Scientist: The target is ACR, an archaeal protein: MNFYFFCKKKRINISVKRVSELGKVSGLMFRGKNTENLLFSFDKPTNIAIHSWFVFFPFLVVWLDSNQKIIEYGVVKPFTGVVRPSKPFKNLVEIPLNLRNRRVVKTIVGKKA

The starting design is a 64-residue minibinder: NEEIEKLYKSIIELVKKKLGDKFAKEAEMFYRFIERQFKGRDDQIKAFRIFQFQVEAFIKKLNQ

Folding the sequences together gives this model.
């Protein structure tokens, strides 16, 4: 599905798969790096953690508020364990660091990369 | 509780035997994460059964 969010004033559109409640357990576990981007959606702001156990590639996590604006982002390495944002979020996306996602990752993370 | 314990022990032993001690330790940490993240016993069992299926599929893929 198409999903949009805002990085500062720029609208970003990415293709995502919305995960089921059980899909929220697995996330990117046991997938190849060229798998789809994942969308985790919640009815109300939450502090639920993500993890990278049995994730074999780095990915960008982007936490979003109810207005589709970035609260926080970070690169998560394989087997880093539990990751939480500094404040509640409404949606998050997990974006594998791969060739397909190169431009969107550069837009969010910037030139340092 | 007893079903969760049996499932946990089965999964950890499988990972240890097929993937080694390092992955077994990571699986144990994932188990602890599931315990903290999901409050309901039914949801925990479902999560562990999904994990077991994924582990078995991963091991089968490695043997190809």
């Amino acid at each position: 599905m198409n999903f949009y969010f805002f990085c500062k004033k720029k609208r970003i559109n990415i293709s995502v798969k919305r995960v089921s409640e059980l899909g929220k357990v697995s996330g990117l576990m046991f997938r190849g790096k060229n798998t789809e981007n994942l969308l985790f959606s919640f009815d109300k702001p939450t502090n639920i953690a993500i993890h990278s156990w049995f994730v074999f590639f780095p990915f960008l996590v982007v936490w979003l508020d109810s207005n589709q604006k970035i609260i926080e982002y970070g690169v998560v390495k394989p087997f880093t364990g539990v990751v939480r944002p500094s404040k509640p979020f409404k949606n998050l996306v997990e974006i594998p660091l791969n060739l397909r996602n190169r431009r969107v990752v550069k837009t969010i993370v910037g030139k340092k990369a | 509780n007893e079903e969760i314990e049996k499932l946990y022990k089965s999964i950890i032993e499988l990972v240890k035997k097929k993937l080694g001690d390092k992955f077994a330790k990571e699986a144990e940490m994932f188990y602890r994460f599931i315990e903290r993240q999901f409050k309901g016993r039914d949801d925990q069992i479902k999560a562990f059964r999904i994990f077991q299926f994924q582990v078995e599929a991963f091991i089968k893929k490695l043997n190809q």

Where do they meet?

Colleague: The binder's second and third helices cover a largely hydrophobic site: helical target residues L22, V25 and S26, and loop residues M29, F30, I48 to H51, W53, F54, F56, F79 and V82. Nothing here is measured: the structures are computed, and each substitution's effect is inferred from how a predictive model rates the interface. Every variant is built on and compared with the best design so far, the reference.

Scientist: Take F to M at position 33, in the binder's second helix, where the ring meets target A49, H51, W53 and V82. True or false: this variant is predicted to bind less tightly than the reference.

Colleague: True, far less tightly. Methionine keeps the other partners but loses A49, while binder F30 gains target V25. A flexible chain probably fills this space less well than a flat ring.

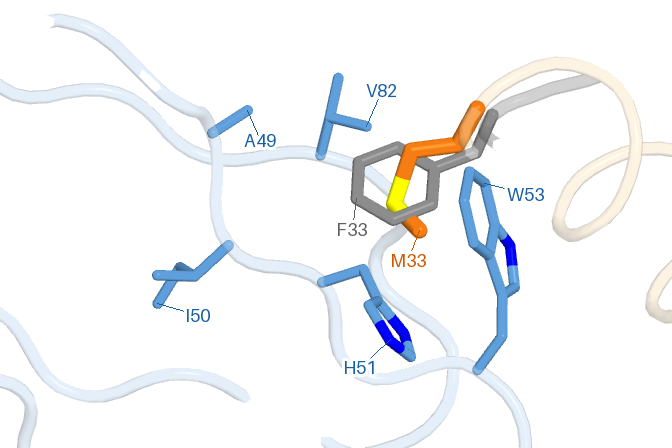
F to M at position 33 near target A49, H51, W53 and V82, with the old side chain gray, the new one orange and target residues blue. Only one of the repeated predictions is pictured each time, with dashes for its possible hydrogen bonds; the text counts only contacts that most of the models share.

Scientist: Binder Q37, further along that helix, rests on target I48 and hydrogen-bonds to the backbone of A49. Could Q to S at position 37 give a tighter hold?

Colleague: No, the predicted hold is looser. Serine makes no lasting contact, presumably because it is too short to reach that loop.

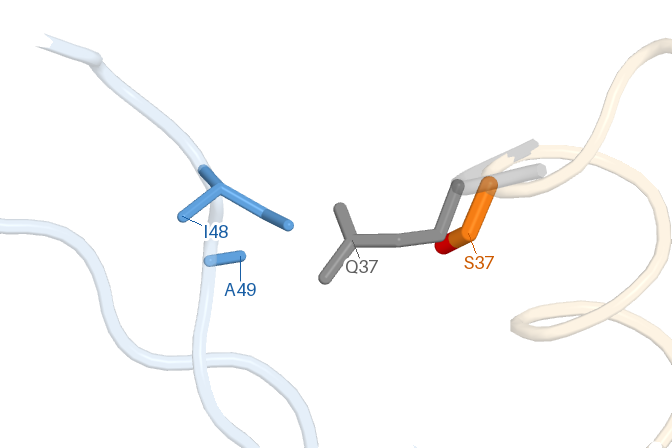
Q to S at position 37, beside target I48 and A49.

Scientist: Next are F to D at position 23, E to L at 26 and F to L at 33. Binder F23 touches target F54, F56 and F79; E26 lies against W53, F54 and F79, hydrogen-bonding to W53. Is this variant likely to be stickier?

Colleague: No, it is predicted to be much less sticky, and the model cannot place it reliably. Removing rings and putting a charge among aromatics may both hurt, but the effects cannot be separated.

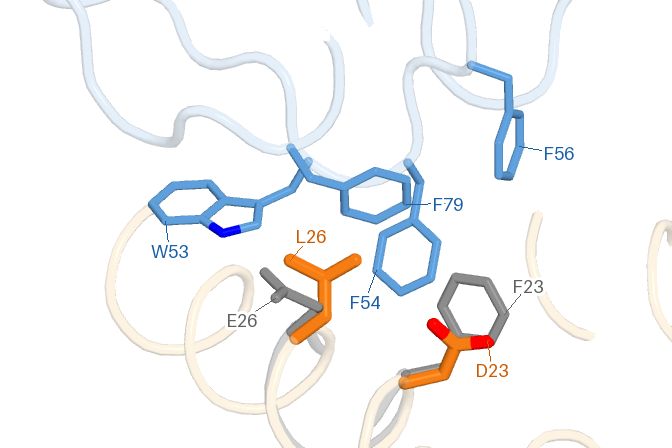
F to D at position 23 and E to L at 26, laid onto the reference pose near target W53, F54, F56 and F79.

Scientist: Consider F to R at position 33 with F to Q at 58, a third-helix ring touching target F30 and F56. True or false: predicted binding weakens.

Colleague: True, greatly, and no trustworthy arrangement emerges. Both substitutions put polar groups against hydrophobic surface, so either could be responsible.

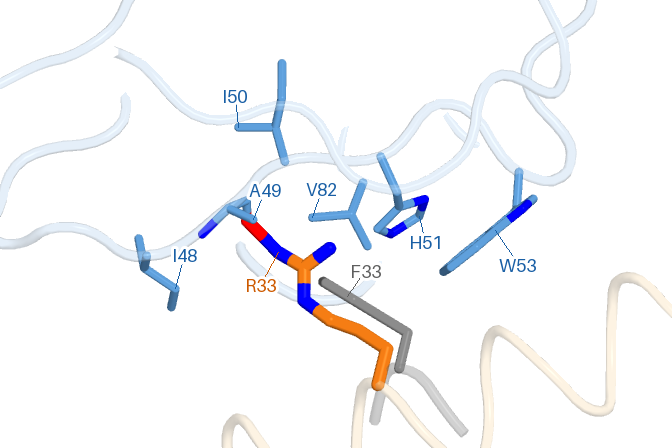
F to R at position 33, with target A49, H51, W53 and V82 nearby.

Scientist: Now F to L at position 30, Q to V at 37 and Q to M at 54. Binder F30 touches target M29, H51 and W53; Q54 hydrogen-bonds to target S26 and touches target F30. Could these tighten the hold?

Colleague: No, the modelled hold is far looser. Binder L30 adds target F54, M54 adds target M29, and F33 reaches target I50, but the hydrogen bonds from positions 37 and 54 vanish. Extra greasy contact apparently cannot replace those bonds and the ring together.

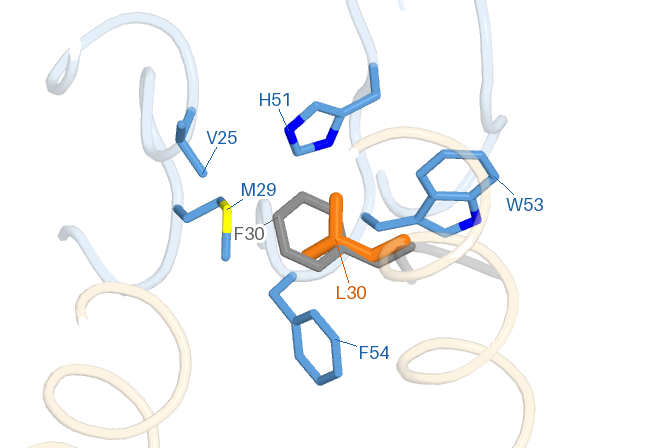
F to L at position 30, among target V25, M29, H51, W53 and F54.

Scientist: Is E to L at position 26 alone, replacing that hydrogen-bonding partner of target W53, likely to make the binder stickier?

Colleague: No, the prediction is far less sticky. Leucine retains the packing without the hydrogen bond, while binder F23 loses target F56 and binder F33 loses W53. Its branched bulk may unsettle how the helix sits.

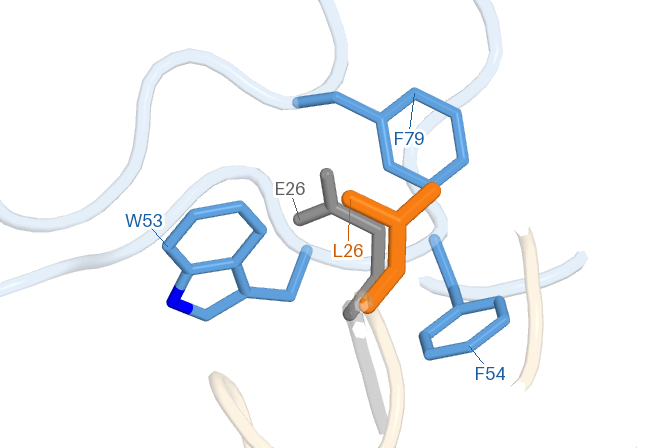
E to L at position 26, facing target W53, F54 and F79.

Scientist: Binder R41, in the third helix, has no lasting target contact. True or false: R to P at position 41 weakens predicted binding.

Colleague: False; it is roughly equal, and the reference stays. Proline also stays clear of the target, though binder I50 picks up target V25. Helices often tolerate proline near their start, which may apply here.

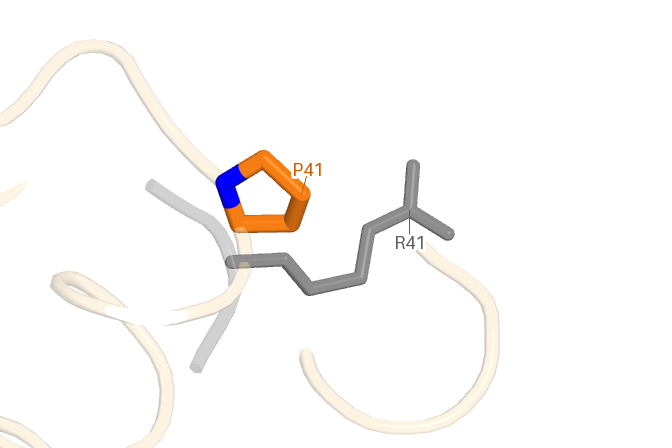
R to P at position 41, with no target residue close enough to draw.

Scientist: Binder A27 sits against target F54, and F58 against target F30 and F56. Could A to H at position 27 with F to V at 58 strengthen the hold?

Colleague: No, a far looser hold is predicted, with no dependable placement. Histidine might crowd a tight spot, or valine might leave a gap.

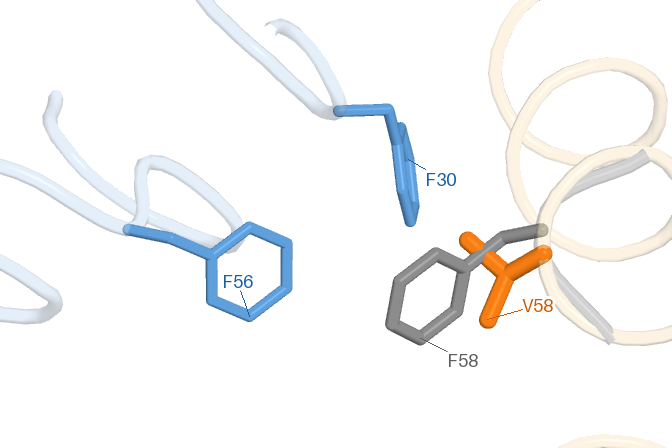
F to V at position 58, laid onto the reference pose beside target F30 and F56.

Scientist: Take F to P at position 33, I to T at 50 and F to Y at 51. Binder I50 touches target L22, and F51 touches target M29, F30 and F54. Is greater stickiness likely?

Colleague: No, much less is expected, and the model settles on no convincing complex. Proline within a helix is a natural suspect, though the added hydroxyls could also disturb hydrophobic packing.

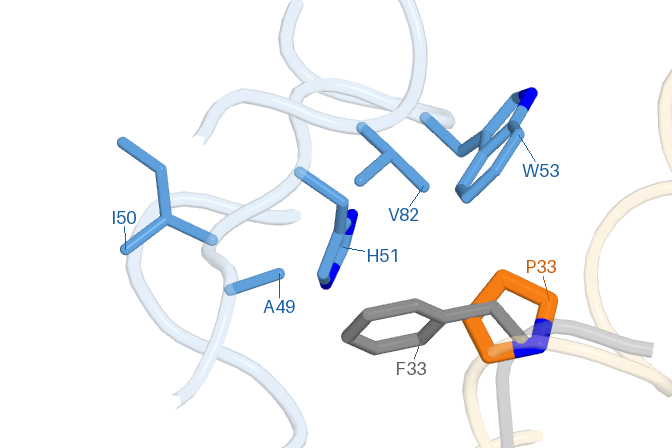
F to P at position 33, laid onto the reference pose near target A49, H51, W53 and V82.

Scientist: Then I to Y at position 34, I to M at 50 and V to Y at 55. These residues respectively graze target V25, touch L22 and touch target F30. True or false: the variant is predicted to bind less tightly.

Colleague: True, by a wide margin. Each new side chain packs against its partner, but binder F23 loses target F56, K46 loses target L22, and Q54 loses its bond to target S26. The added bulk may prop the surfaces apart.

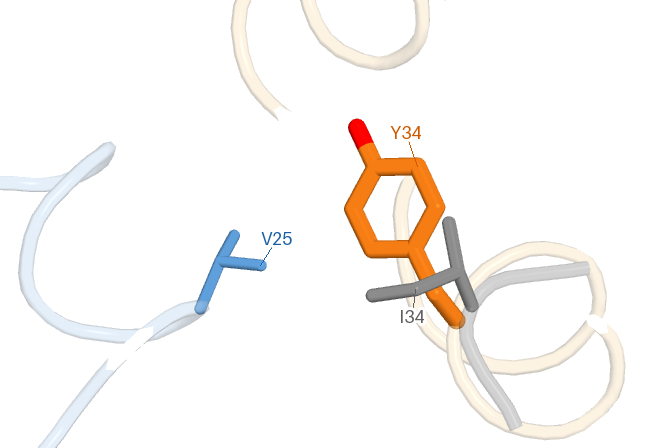
I to Y at position 34, next to target V25.

Scientist: Could F to Y at position 30, the ring against target M29, H51 and W53, tighten the hold?

Colleague: No, the predicted hold stays similar, so the reference stands. Tyrosine keeps those partners, although binder A47 loses target V25 and V55 loses target F30. Preserving the ring probably preserves the main fit.

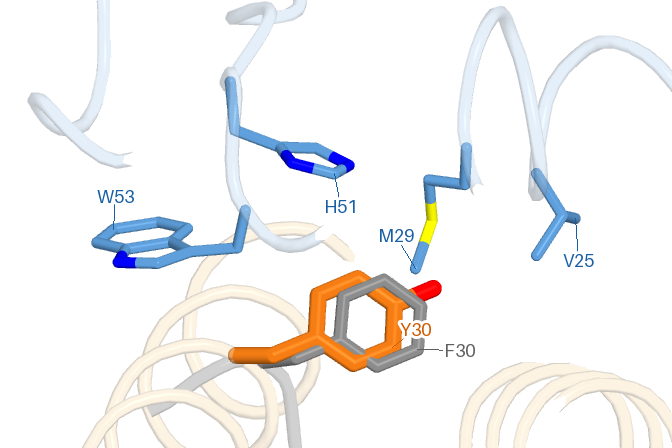
F to Y at position 30, among target V25, M29, H51 and W53.

Scientist: The binder's own M29, in the second helix, leans on target W53. Is M to G at position 29 likely to make it stickier?

Colleague: Yes, it is predicted to be stickier and becomes the reference. Glycine only brushes W53, but binder E26 gains a backbone hydrogen bond to it. Removing the side chain may let the tryptophan nestle closer, outweighing glycine's usual cost in a helix.

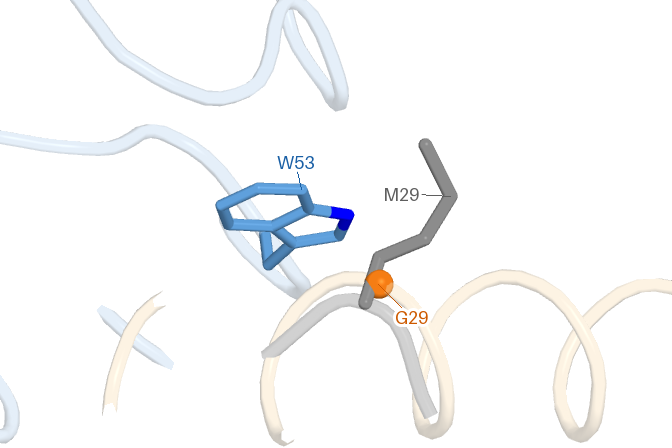
M to G at position 29, beside target W53.

Scientist: Consider F to Y at position 33, by target H51 and W53, with Q to D at 54, the partner of target S26. True or false: computed binding weakens.

Colleague: True, it weakens. Yet the contacts at both positions persist, and tyrosine adds a hydrogen bond to the backbone of target A49. The contacts do not explain this loss.

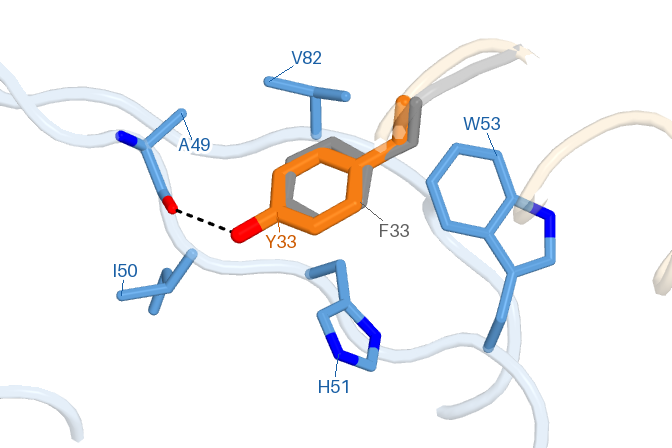
F to Y at position 33, near target A49, H51, W53 and V82.

Scientist: Binder A47, in the third helix, touches target V25. Could A to I at position 47 give a tighter hold?

Colleague: No, the modelled hold is similar, and alanine stays. Isoleucine still touches V25, as binder F30 now does too. There seems to be room for bulk, but little reward.

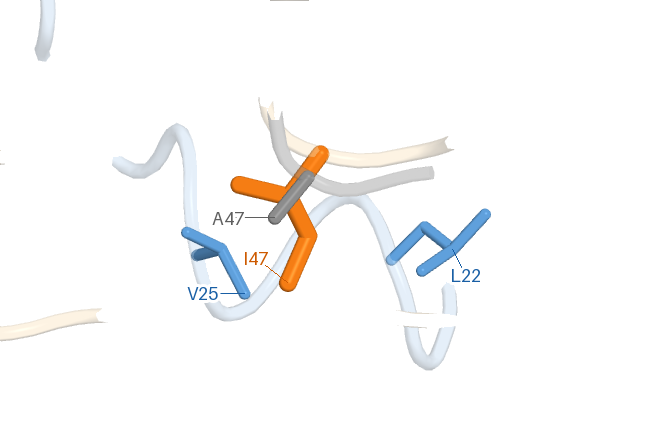
A to I at position 47, near target L22 and V25.

Scientist: Now F to Y at position 33, Q to I at 37 and F to Y at 58. The first two contact target A49, and the third target F30 and F56. Is this likely to be stickier?

Colleague: No, less sticky by prediction. Both tyrosines keep their packing, and Y33 bonds to the A49 backbone, but I37 retains only target I48, and binder F23 loses target F56. Losing glutamine's bond may matter, as with serine and valine there.

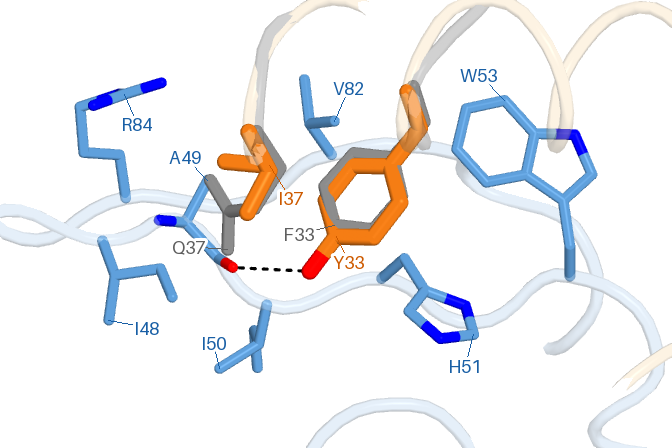
F to Y at position 33 and Q to I at 37, near target I48, A49, H51 and W53.

Scientist: Take F to Y at position 23, F to L at 38 and F to Y at 58. Binder F23 touches target F54, F56 and F79; F38, in a loop, touches target V25. True or false: predicted binding weakens.

Colleague: False; it tightens, and all three substitutions enter the reference. Y23 keeps target F54 and F79 but loses F56, while L38 and Y58 keep their predecessors' partners. Tyrosine may suit partly exposed edges, but the contacts single out no cause.

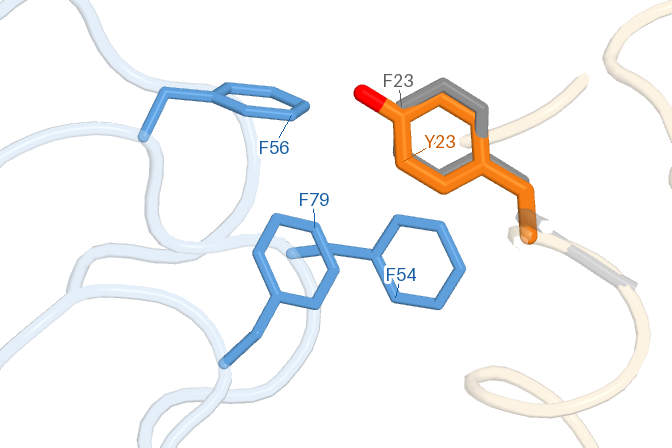
F to Y at position 23, near target F54, F56 and F79.

Scientist: Could E to A at position 26 with F to Y at 33 tighten the hold? Both old residues touch target W53, and E26 hydrogen-bonds to it.

Colleague: No, the predicted hold is similar, and neither is kept. Alanine preserves the packing but loses the hydrogen bonds, while binder G29 gains a backbone bond to W53. Y33 bonds to the backbone of target A49 but loses W53 and V82, and binder I50 loses target L22. The new bonds may compensate, so glutamate looks replaceable in this setting.

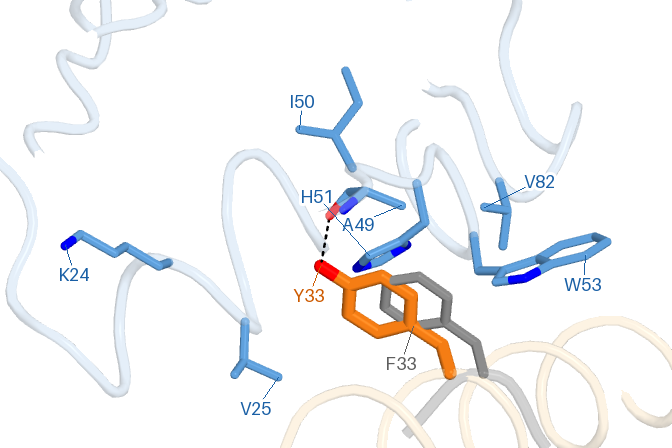
F to Y at position 33, near target V25, A49, H51, W53 and V82.

Scientist: Binder E2, in the first helix, and F48, in the third, make no lasting target contact. Are E to A at position 2 and F to L at 48 likely to increase stickiness?

Colleague: Yes, the variant is predicted to be stickier and becomes the reference. Neither new residue engages the target, and binder F33 loses target V82, so contacts offer no explanation. An effect on the binder's own fold is possible.

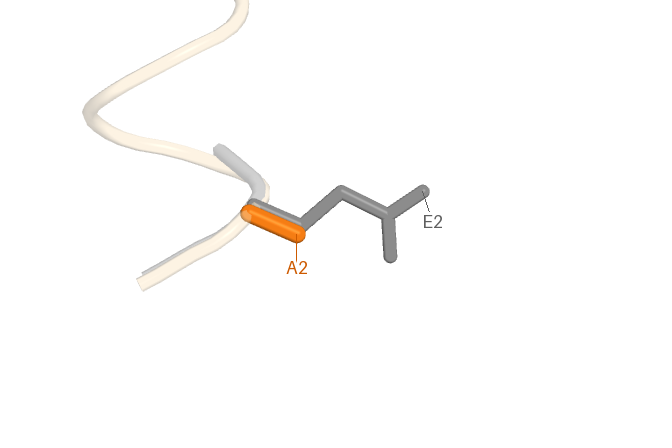
E to A at position 2, with no target residue close enough to draw.

Scientist: Which design is best overall?

Colleague: That last variant, carrying A2, Y23, G29, L38, L48 and Y58. Its interface is confidently modelled, and its predicted binding is far better than the starting design's.

Its sequence is: NAEIEKLYKSIIELVKKKLGDKYAKEAEGFYRFIERQLKGRDDQIKALRIFQFQVEAYIKKLNQ

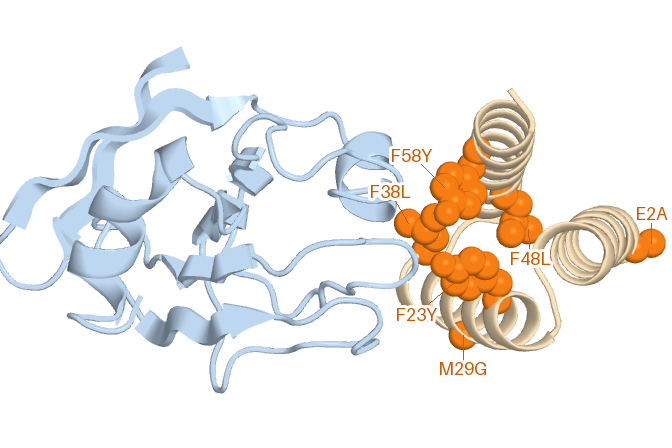
The final complex, with the target pale blue, the binder pale orange and side chains that differ from the start as orange spheres.

Scientist: So what does this target want from a binder?

Colleague: The predictions favor aromatic rings on its hydrophobic loops: binder F33 and F or Y at 30 against target H51 and W53, F51 against target M29, F30 and F54, Y23 by target F54 and F79, and Y58 by target F30 and F56. They also favor glutamine at binder position 37 for reaching the target A49 backbone, and glycine at 29 with E26 beside target W53. Binder A27 remains small, while L38, K46 and I50 cover target V25 and L22.

They disfavor methionine at binder position 33, serine at 37 and leucine at 26. Less certainly, since these came in combinations, they argue against replacing interface rings with charged or small residues, putting proline at 33, or crowding positions 27, 34 and 55.